Substitutions in a nanobody designed against a DUF4031 protein

The target was a DUF4031 domain-containing protein from Gammaproteobacteria: MSIYVDNSKVAFKGREWCHMMADTLQELHYFAAKMGVDPRLFHRSASYPHYDITIQMRETMISHGAIIADRRTIIACGKKLKIELALECK

The starting nanobody, numbered sequentially along its chain, was: DVQLVESGGGLVQPGGSLRLSCAASGFTVSTYVMSWFRQAPGKEREFIGAINWKGGLKYYAVSEKGRFTISRDNSKNTLYLQMNSLRPEDTAVYYCAADKALSSHPSGFDIDYWGQGTLVTVSS

Structure prediction before any mutation:
Amino acid sequence: MSIYVDNSKVAFKGREWCHMMADTLQELHYFAAKMGVDPRLFHRSASYPHYDITIQMRETMISHGAIIADRRTIIACGKKLKIELALECK
Amino acid sequence: DVQLVESGGGLVQPGGSLRLSCAASGFTVSTYVMSWFRQAPGKEREFIGAINWKGGLKYYAVSEKGRFTISRDNSKNTLYLQMNSLRPEDTAVYYCAADKALSSHPSGFDIDYWGQGTLVTVSS
Repeated sequence: MSIYVDNSKVAFKGREWCHMMADTLQELHYFAAKMGVDPRLFHRSASYPHYDITIQMRETMISHGAIIADRRTIIACGKKLKIELALECK
Repeated sequence: DVQLVESGGGLVQPGGSLRLSCAASGFTVSTYVMSWFRQAPGKEREFIGAINWKGGLKYYAVSEKGRFTISRDNSKNTLYLQMNSLRPEDTAVYYCAADKALSSHPSGFDIDYWGQGTLVTVSS
């Protein structure tokens, strides 16, 4: 099971942001807790479930073993998380 | 010497409530990510939720939607799990866990310390 960070750069409120994903929702939420990512930054959007993280946090996560994922990996991971999220909705 | 000792498990009827406690010694709970897991017979250990070191923010597995509440009491160095509206499917051994924040590689759940577990049985 792995944690992934992407290569997005979205400017918002004076910072640059990207996305964090994982192989499972449980691992995603646990890693967010471990790294101090605010749970309100979790987005259950129609695209792909993810946390928004700053570029500074991205670098910290990579130093702790998060994997830099290309677009193909992000799409594959996002599809899996979306299925898992739908199953947990009863 | 680090110890995590769960208590409060037992037999409860469906629809009932239980409060689990996890008394910690050898470290300060507010400086760790404290979490609850459970393992039902024949199943893999399942993450329930966590409370982080920074600001006490709480994270829950989606399947636990509002029935369970994690809290901690820093003066007693104790983690709690309040479980409401219990169902037979909640029958499991419940474990508390501690992990030092901002540490180690994310190769699954990287837990530094586990409690011994407390059994919760939900049955008529």

Every structure and every verdict on binding here came from computation, not from experiment.

The first variant changed the nanobody's Tyr59 to Leu, Ser104 to Lys and Phe109 to His, and predicted affinity fell sharply. Tyr59, in CDR2, had rested against target Ala32, Ala33, Val37 and Pro39 and hydrogen-bonded to the Val37 backbone. Phe109, in CDR3, had covered target Gln26, Glu27 and Tyr30. The variant could not be placed reliably, possibly because both aromatic residues were replaced.

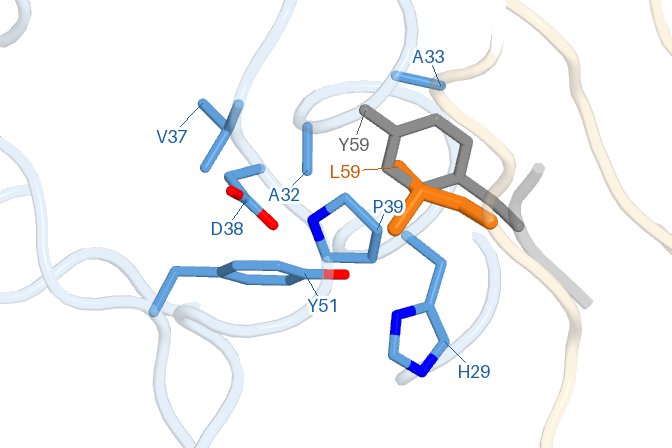
Tyr59 to Leu, with the old side chain gray, the new one orange, and target residues including Ala33, Val37 and Pro39 blue. Here and below, any dashes link polar atoms that lie close in one sampled model; the text counts only contacts that most of the models share.

With Leu57 to Ile, Tyr59 to Val and Pro106 to Glu, the second variant came out far behind the starting design in the prediction. No dependable binding arrangement emerged. Leu57 and Tyr59 had both met target Pro39, and valine has neither tyrosine's reach nor its hydroxyl.

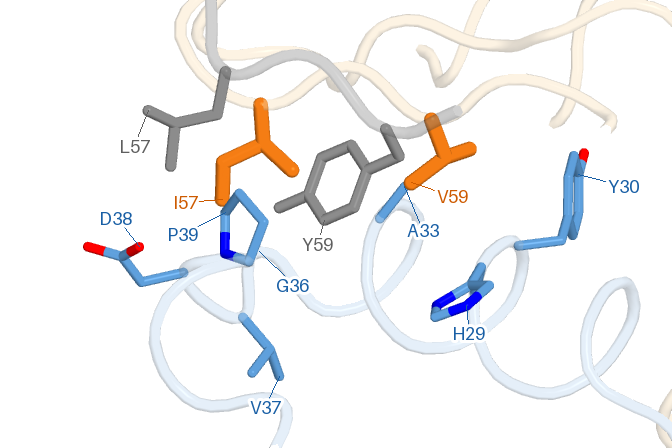
Tyr59 to Val and Leu57 to Ile, near target Ala33, Val37 and Pro39.

Next came Lys58 to Val, Ala101 to Asp and His105 to Gln, and the modelled interface deteriorated. The original residues had only grazed target Pro39, Lys34 and His64, respectively, so their contacts did not explain why the nanobody's placement became uncertain.

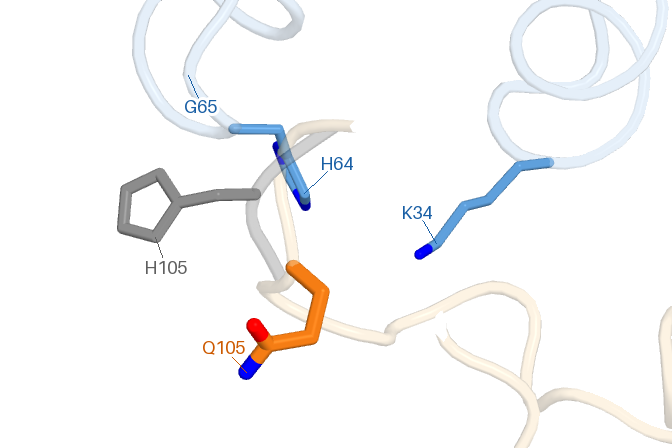
His105 to Gln, near target Lys34, His64 and Gly65.

The fourth variant combined Val33 to Leu in CDR1 with Ser104 to Arg in CDR3, and predicted affinity rose. Like valine, Leu33 lay against Tyr30, Ala33 and Lys34 on a target helix, while position 104 still only brushed target His64. The longer leucine may have fitted the helix better, although Asn52 and Trp53 of the nanobody lost contacts there and neither substitution was tested alone. This became the best design so far.

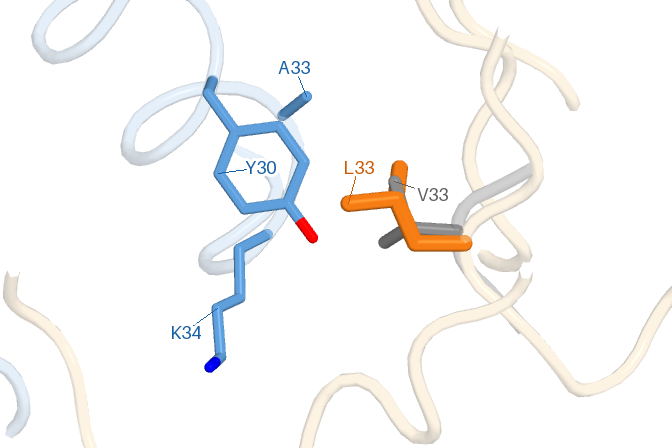
Val33 to Leu, beside target Tyr30, Ala33 and Lys34.

Adding Tyr59 to Arg, Asp99 to Ile and Ile111 to Val to that design made the modelled interface deteriorate severely. Asp99, in CDR3, had formed a hydrogen bond with target Tyr30 and a salt bridge with target Lys34, and an isoleucine side chain can make neither. The Tyr59 ring was gone too, and no convincing complex was predicted.

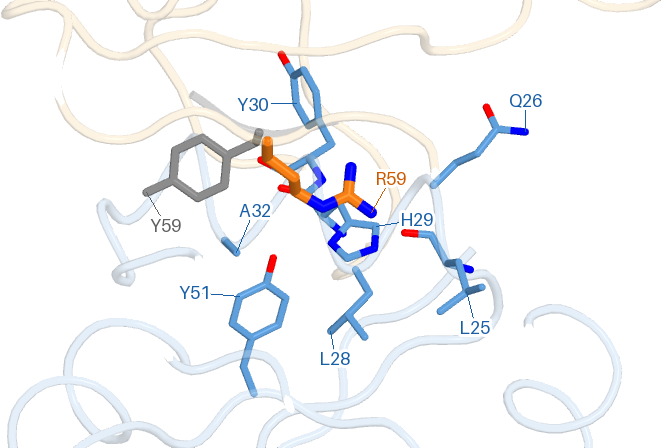
Tyr59 to Arg, overlaid on the earlier design's pose, near target His29, Ala32 and Tyr51.

Leu33 to Gly with Tyr59 to Trp came out far behind in the prediction, with no trustworthy placement. Glycine removed the side chain that had met the target helix, while tryptophan, though aromatic, is bulkier than tyrosine and lacks its hydroxyl. Either could have been responsible.

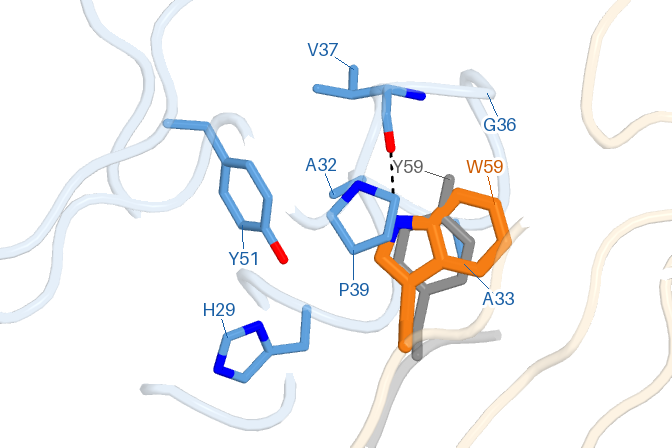
Tyr59 to Trp, near target Ala32, Ala33, Val37 and Pro39.

The seventh variant changed only Pro106 to Ala, and the modelled interface improved. Proline had leaned on target His64. Alanine nestled among target Ile3, Phe31, Gly65 and Ala66, and its backbone hydrogen-bonded to that of His64. Removing the proline ring frees a backbone NH and relaxes the chain, which probably let CDR3 settle into this largely nonpolar site. Ala106 was carried forward.

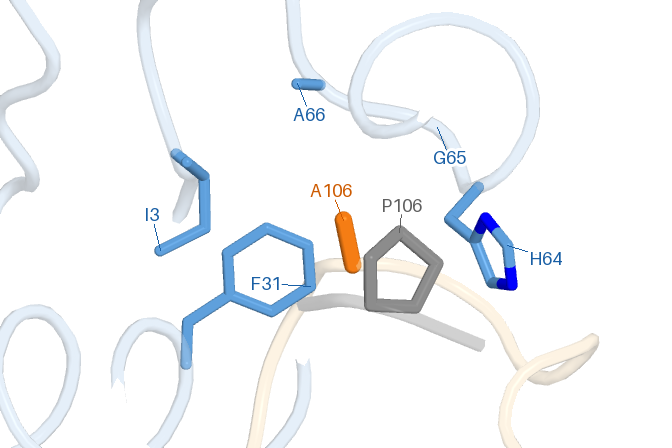
Pro106 to Ala, among target Ile3, Phe31, His64, Gly65 and Ala66.

When Leu33 to His was paired with Ala106 to Lys, predicted affinity fell steeply. The new contacts could not be modelled with confidence, but both substitutions put larger, polar side chains where nonpolar ones had fitted against the target.

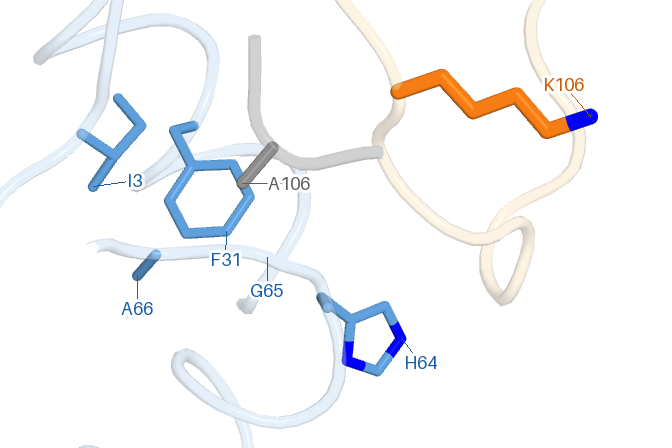
Ala106 to Lys, overlaid on the earlier design's pose, near target Ile3, Phe31 and His64.

Leu57 to Tyr, alone in CDR2, left predicted affinity about the same. Tyrosine kept leucine's contact with target Pro39 and added packing and a hydrogen bond with target Asp38. That bond may only have repaid the cost of displacing water. Leu57 stayed in the best design so far.

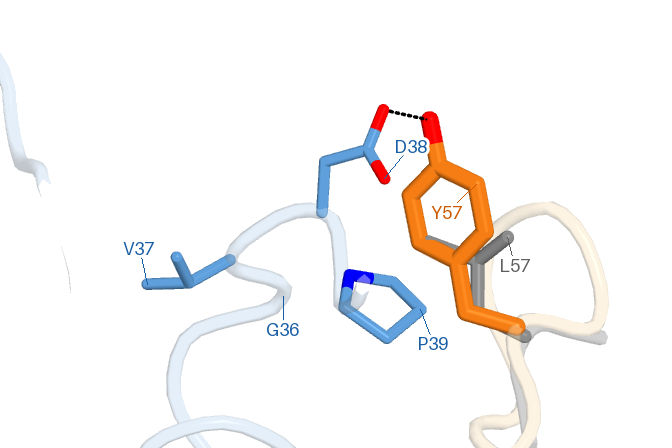
Leu57 to Tyr, beside target Asp38 and Pro39.

The tenth variant, with Asp99 to Glu, Ser103 to Asn and His105 to Ser, came out ahead in the prediction. Glu99 preserved the hydrogen bond to target Tyr30 and the salt bridge to target Lys34, and its longer side chain also lay against that lysine. Where His105 had skimmed target His64, Ser105 made a backbone hydrogen bond to Lys34, which Asn103 touched only lightly. Closer engagement of the lysine plausibly outweighed a lost contact between framework Phe47 and target His29. All three substitutions were kept.

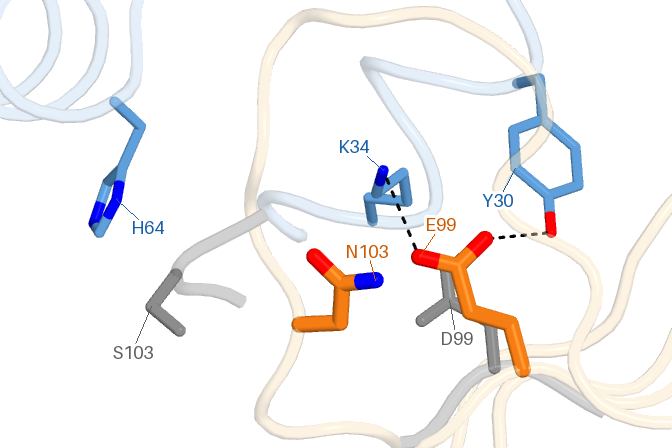
Asp99 to Glu and Ser103 to Asn, with target Tyr30, Lys34 and His64.

Tyr59 to Phe and Ser107 to Ile followed, and the modelled interface deteriorated. Phe59 retained tyrosine's packing but lost the hydrogen bond to the target Val37 backbone, suggesting that the hydroxyl mattered. However, Ile107 also reached target Met1, Ile3, Phe31 and Gly65, where serine had made no lasting contact. Around it, CDR3 gained some interactions but lost the Ser105 hydrogen bond and the contacts Arg104 had by then formed with target Met35 and His64, so the cause remained ambiguous.

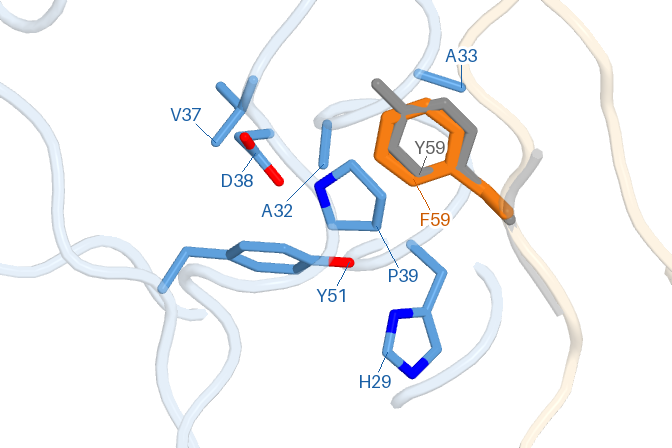
Tyr59 to Phe, near target Ala32, Ala33, Val37 and Pro39.

The twelfth variant carried Glu99 to Asn, Ala106 to Ile and Phe109 to Tyr, and predicted affinity fell. Neutral Asn99 gave up the bonds to target Tyr30 and Lys34. Ile106 still met target Ile3 and Phe31 but lost the backbone bond to His64. Tyr109 left target Gln26 and Glu27 for Met1 and gained a backbone hydrogen bond with Tyr30, apparently too little to compensate.

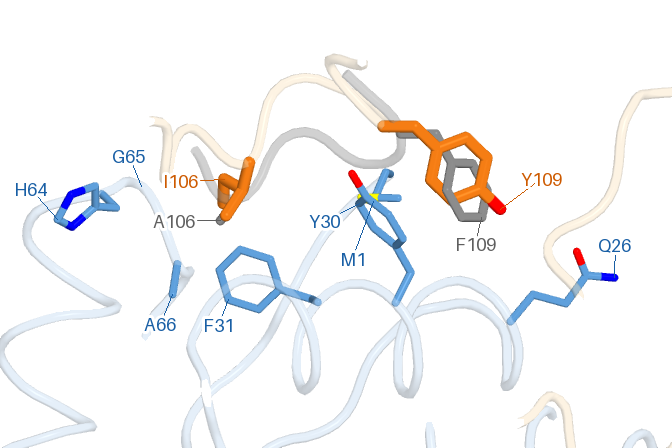
Ala106 to Ile and Phe109 to Tyr, near target Met1, Tyr30, Phe31 and His64.

With Val29 to Ile, Gly55 to Arg and Leu57 to Tyr, the modelled interface improved. Tyr57 spread along the target loop from Gly36 to Pro39, where leucine had reached only Pro39. Elsewhere, nanobody Gly108 gained a backbone hydrogen bond to target Lys34, while Glu99 lost its packing against that residue. Neither Ile29 nor Arg55 made steady contact, and Tyr57 alone had earlier made little difference, so no single substitution could take the credit. The variant became the best design so far.

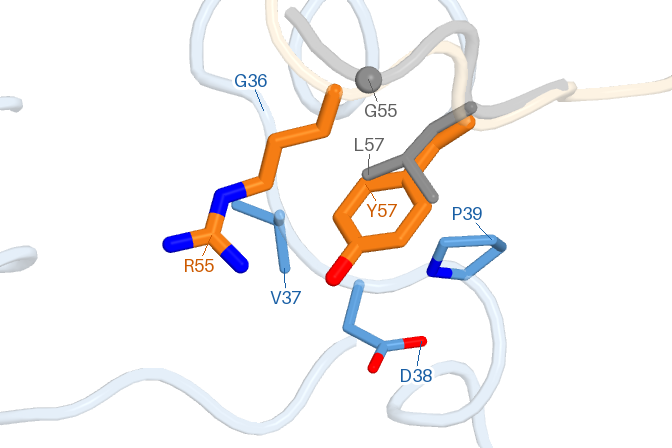
Leu57 to Tyr and Gly55 to Arg, with target Gly36, Val37, Asp38 and Pro39.

The fourteenth variant introduced Leu33 to Met, Glu99 to Trp and Ser105 to Gln, and came out far behind in the prediction. Met33 kept leucine's partners. Trp99 lay against target Lys34 but lost the salt bridge and the hydrogen bond to target Tyr30, and Gln105 lost the backbone bond to Lys34. Nanobody Tyr57 and Arg104 also shed contacts. Bulk seemed a poor replacement for the polar network around the lysine.

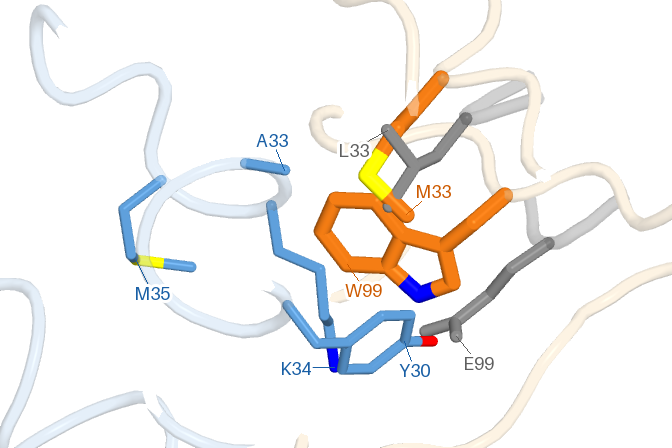
Leu33 to Met and Glu99 to Trp, beside target Tyr30, Ala33 and Lys34.

After Arg104 to Thr and Ala106 to Val, predicted affinity fell markedly. The shorter Thr104 still met target His64 but no longer Met35. Val106 stayed beside target Ile3 and Phe31, yet its backbone bond to His64 disappeared, as did that between nanobody Gly108 and target Lys34. As with isoleucine, branching close to the backbone may have displaced the loop.

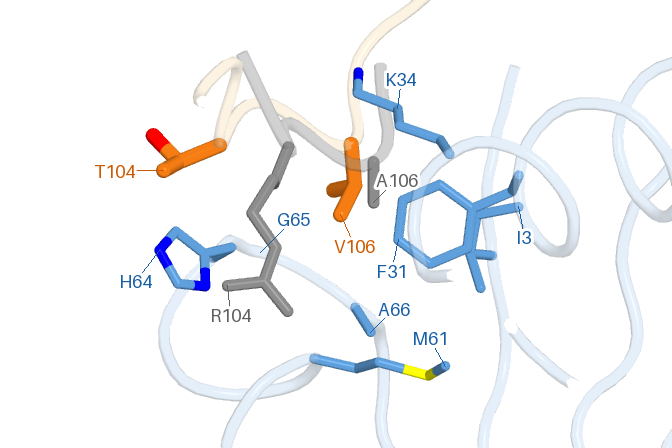
Ala106 to Val and Arg104 to Thr, near target Ile3, Phe31, Lys34 and His64.

Leu33 to Val and Glu99 to Asp restored two starting residues, and the variant came out behind in the prediction. Val33 reached target Ala33 but no longer Tyr30 or Lys34. Asp99 kept the hydrogen bond and salt bridge, although nanobody Gly108 lost its bond to the lysine. Length at one or both positions therefore appeared to matter even with the chemistry conserved.

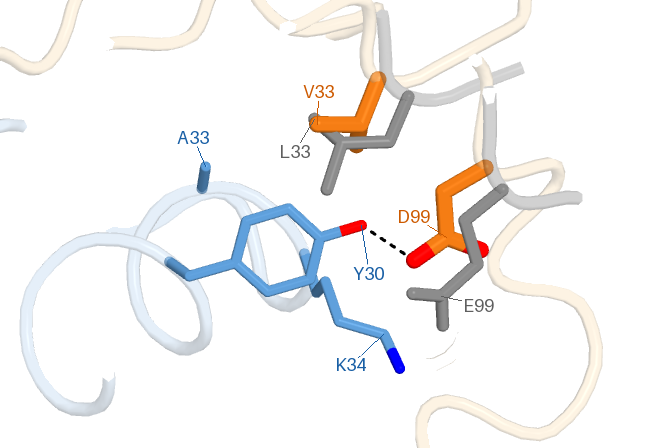
Leu33 to Val and Glu99 to Asp, beside target Tyr30, Ala33 and Lys34.

The seventeenth variant combined Ser35 to Tyr, Ser105 to Asn and Ala106 to Trp, and the modelled interface deteriorated greatly. Tyr35 pressed against target Tyr30, which Leu33 no longer met, and Asn105 lost the backbone bond to target Lys34. Trp106 kept the bond to target His64 but exchanged Gly65 and Ala66 for Met1, Tyr30 and Lys34. The large rings may have made their contacts at their neighbors' expense.

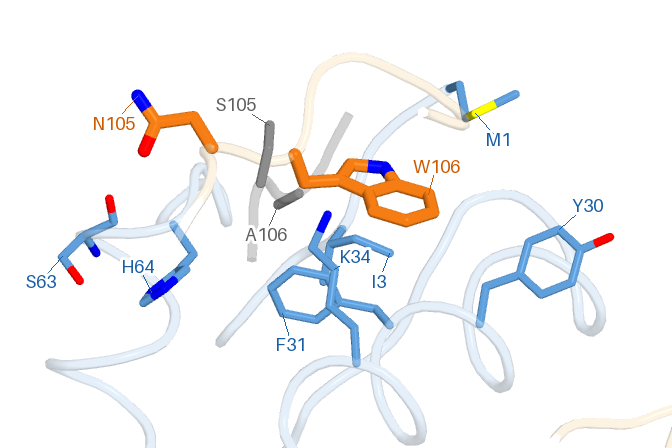
Ala106 to Trp and Ser105 to Asn, near target Tyr30, Phe31, Lys34 and His64.

The thirteenth variant was thus the best overall, far ahead of the start in predicted affinity and with a confidently modelled interface. It carried Val29 to Ile, Val33 to Leu, Gly55 to Arg, Leu57 to Tyr, Asp99 to Glu, Ser103 to Asn, Ser104 to Arg, His105 to Ser and Pro106 to Ala.

Its sequence was: DVQLVESGGGLVQPGGSLRLSCAASGFTISTYLMSWFRQAPGKEREFIGAINWKRGYKYYAVSEKGRFTISRDNSKNTLYLQMNSLRPEDTAVYYCAAEKALNRSASGFDIDYWGQGTLVTVSS

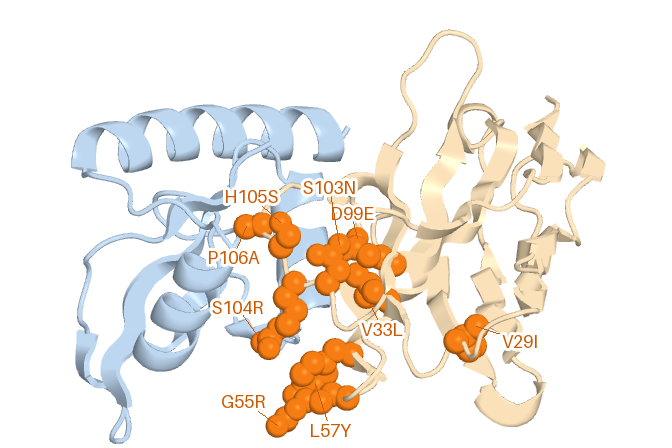
The final complex, with the target pale blue, the nanobody pale orange, and side chains that differ from the start as orange spheres.

Overall, the predictions favored a binder that covered target Tyr30 and surrounded target Lys34 with polar partners. That meant a medium aliphatic side chain such as leucine at 33 and an acid at 99, glutamate in the best design. Backbone hydrogen bonds from Ser105 and Gly108 and a salt bridge from Asp110 also held the lysine, while Phe47, Phe109 and Ile111 covered the tyrosine.

On the adjoining target loop, from Gly36 to Pro39, the predictions favored tyrosine at nanobody position 59, supplying both a ring and a hydroxyl, and accepted leucine or tyrosine at 57. Near target Phe31 and His64 they favored a small alanine at 106, the only gain traced to a single substitution, with a long Arg104 alongside. They disfavored variants that replaced Tyr59, removed the charge at 99, shortened Leu33, or put branched, bulky or charged side chains at 106, although each of those changes was made together with others.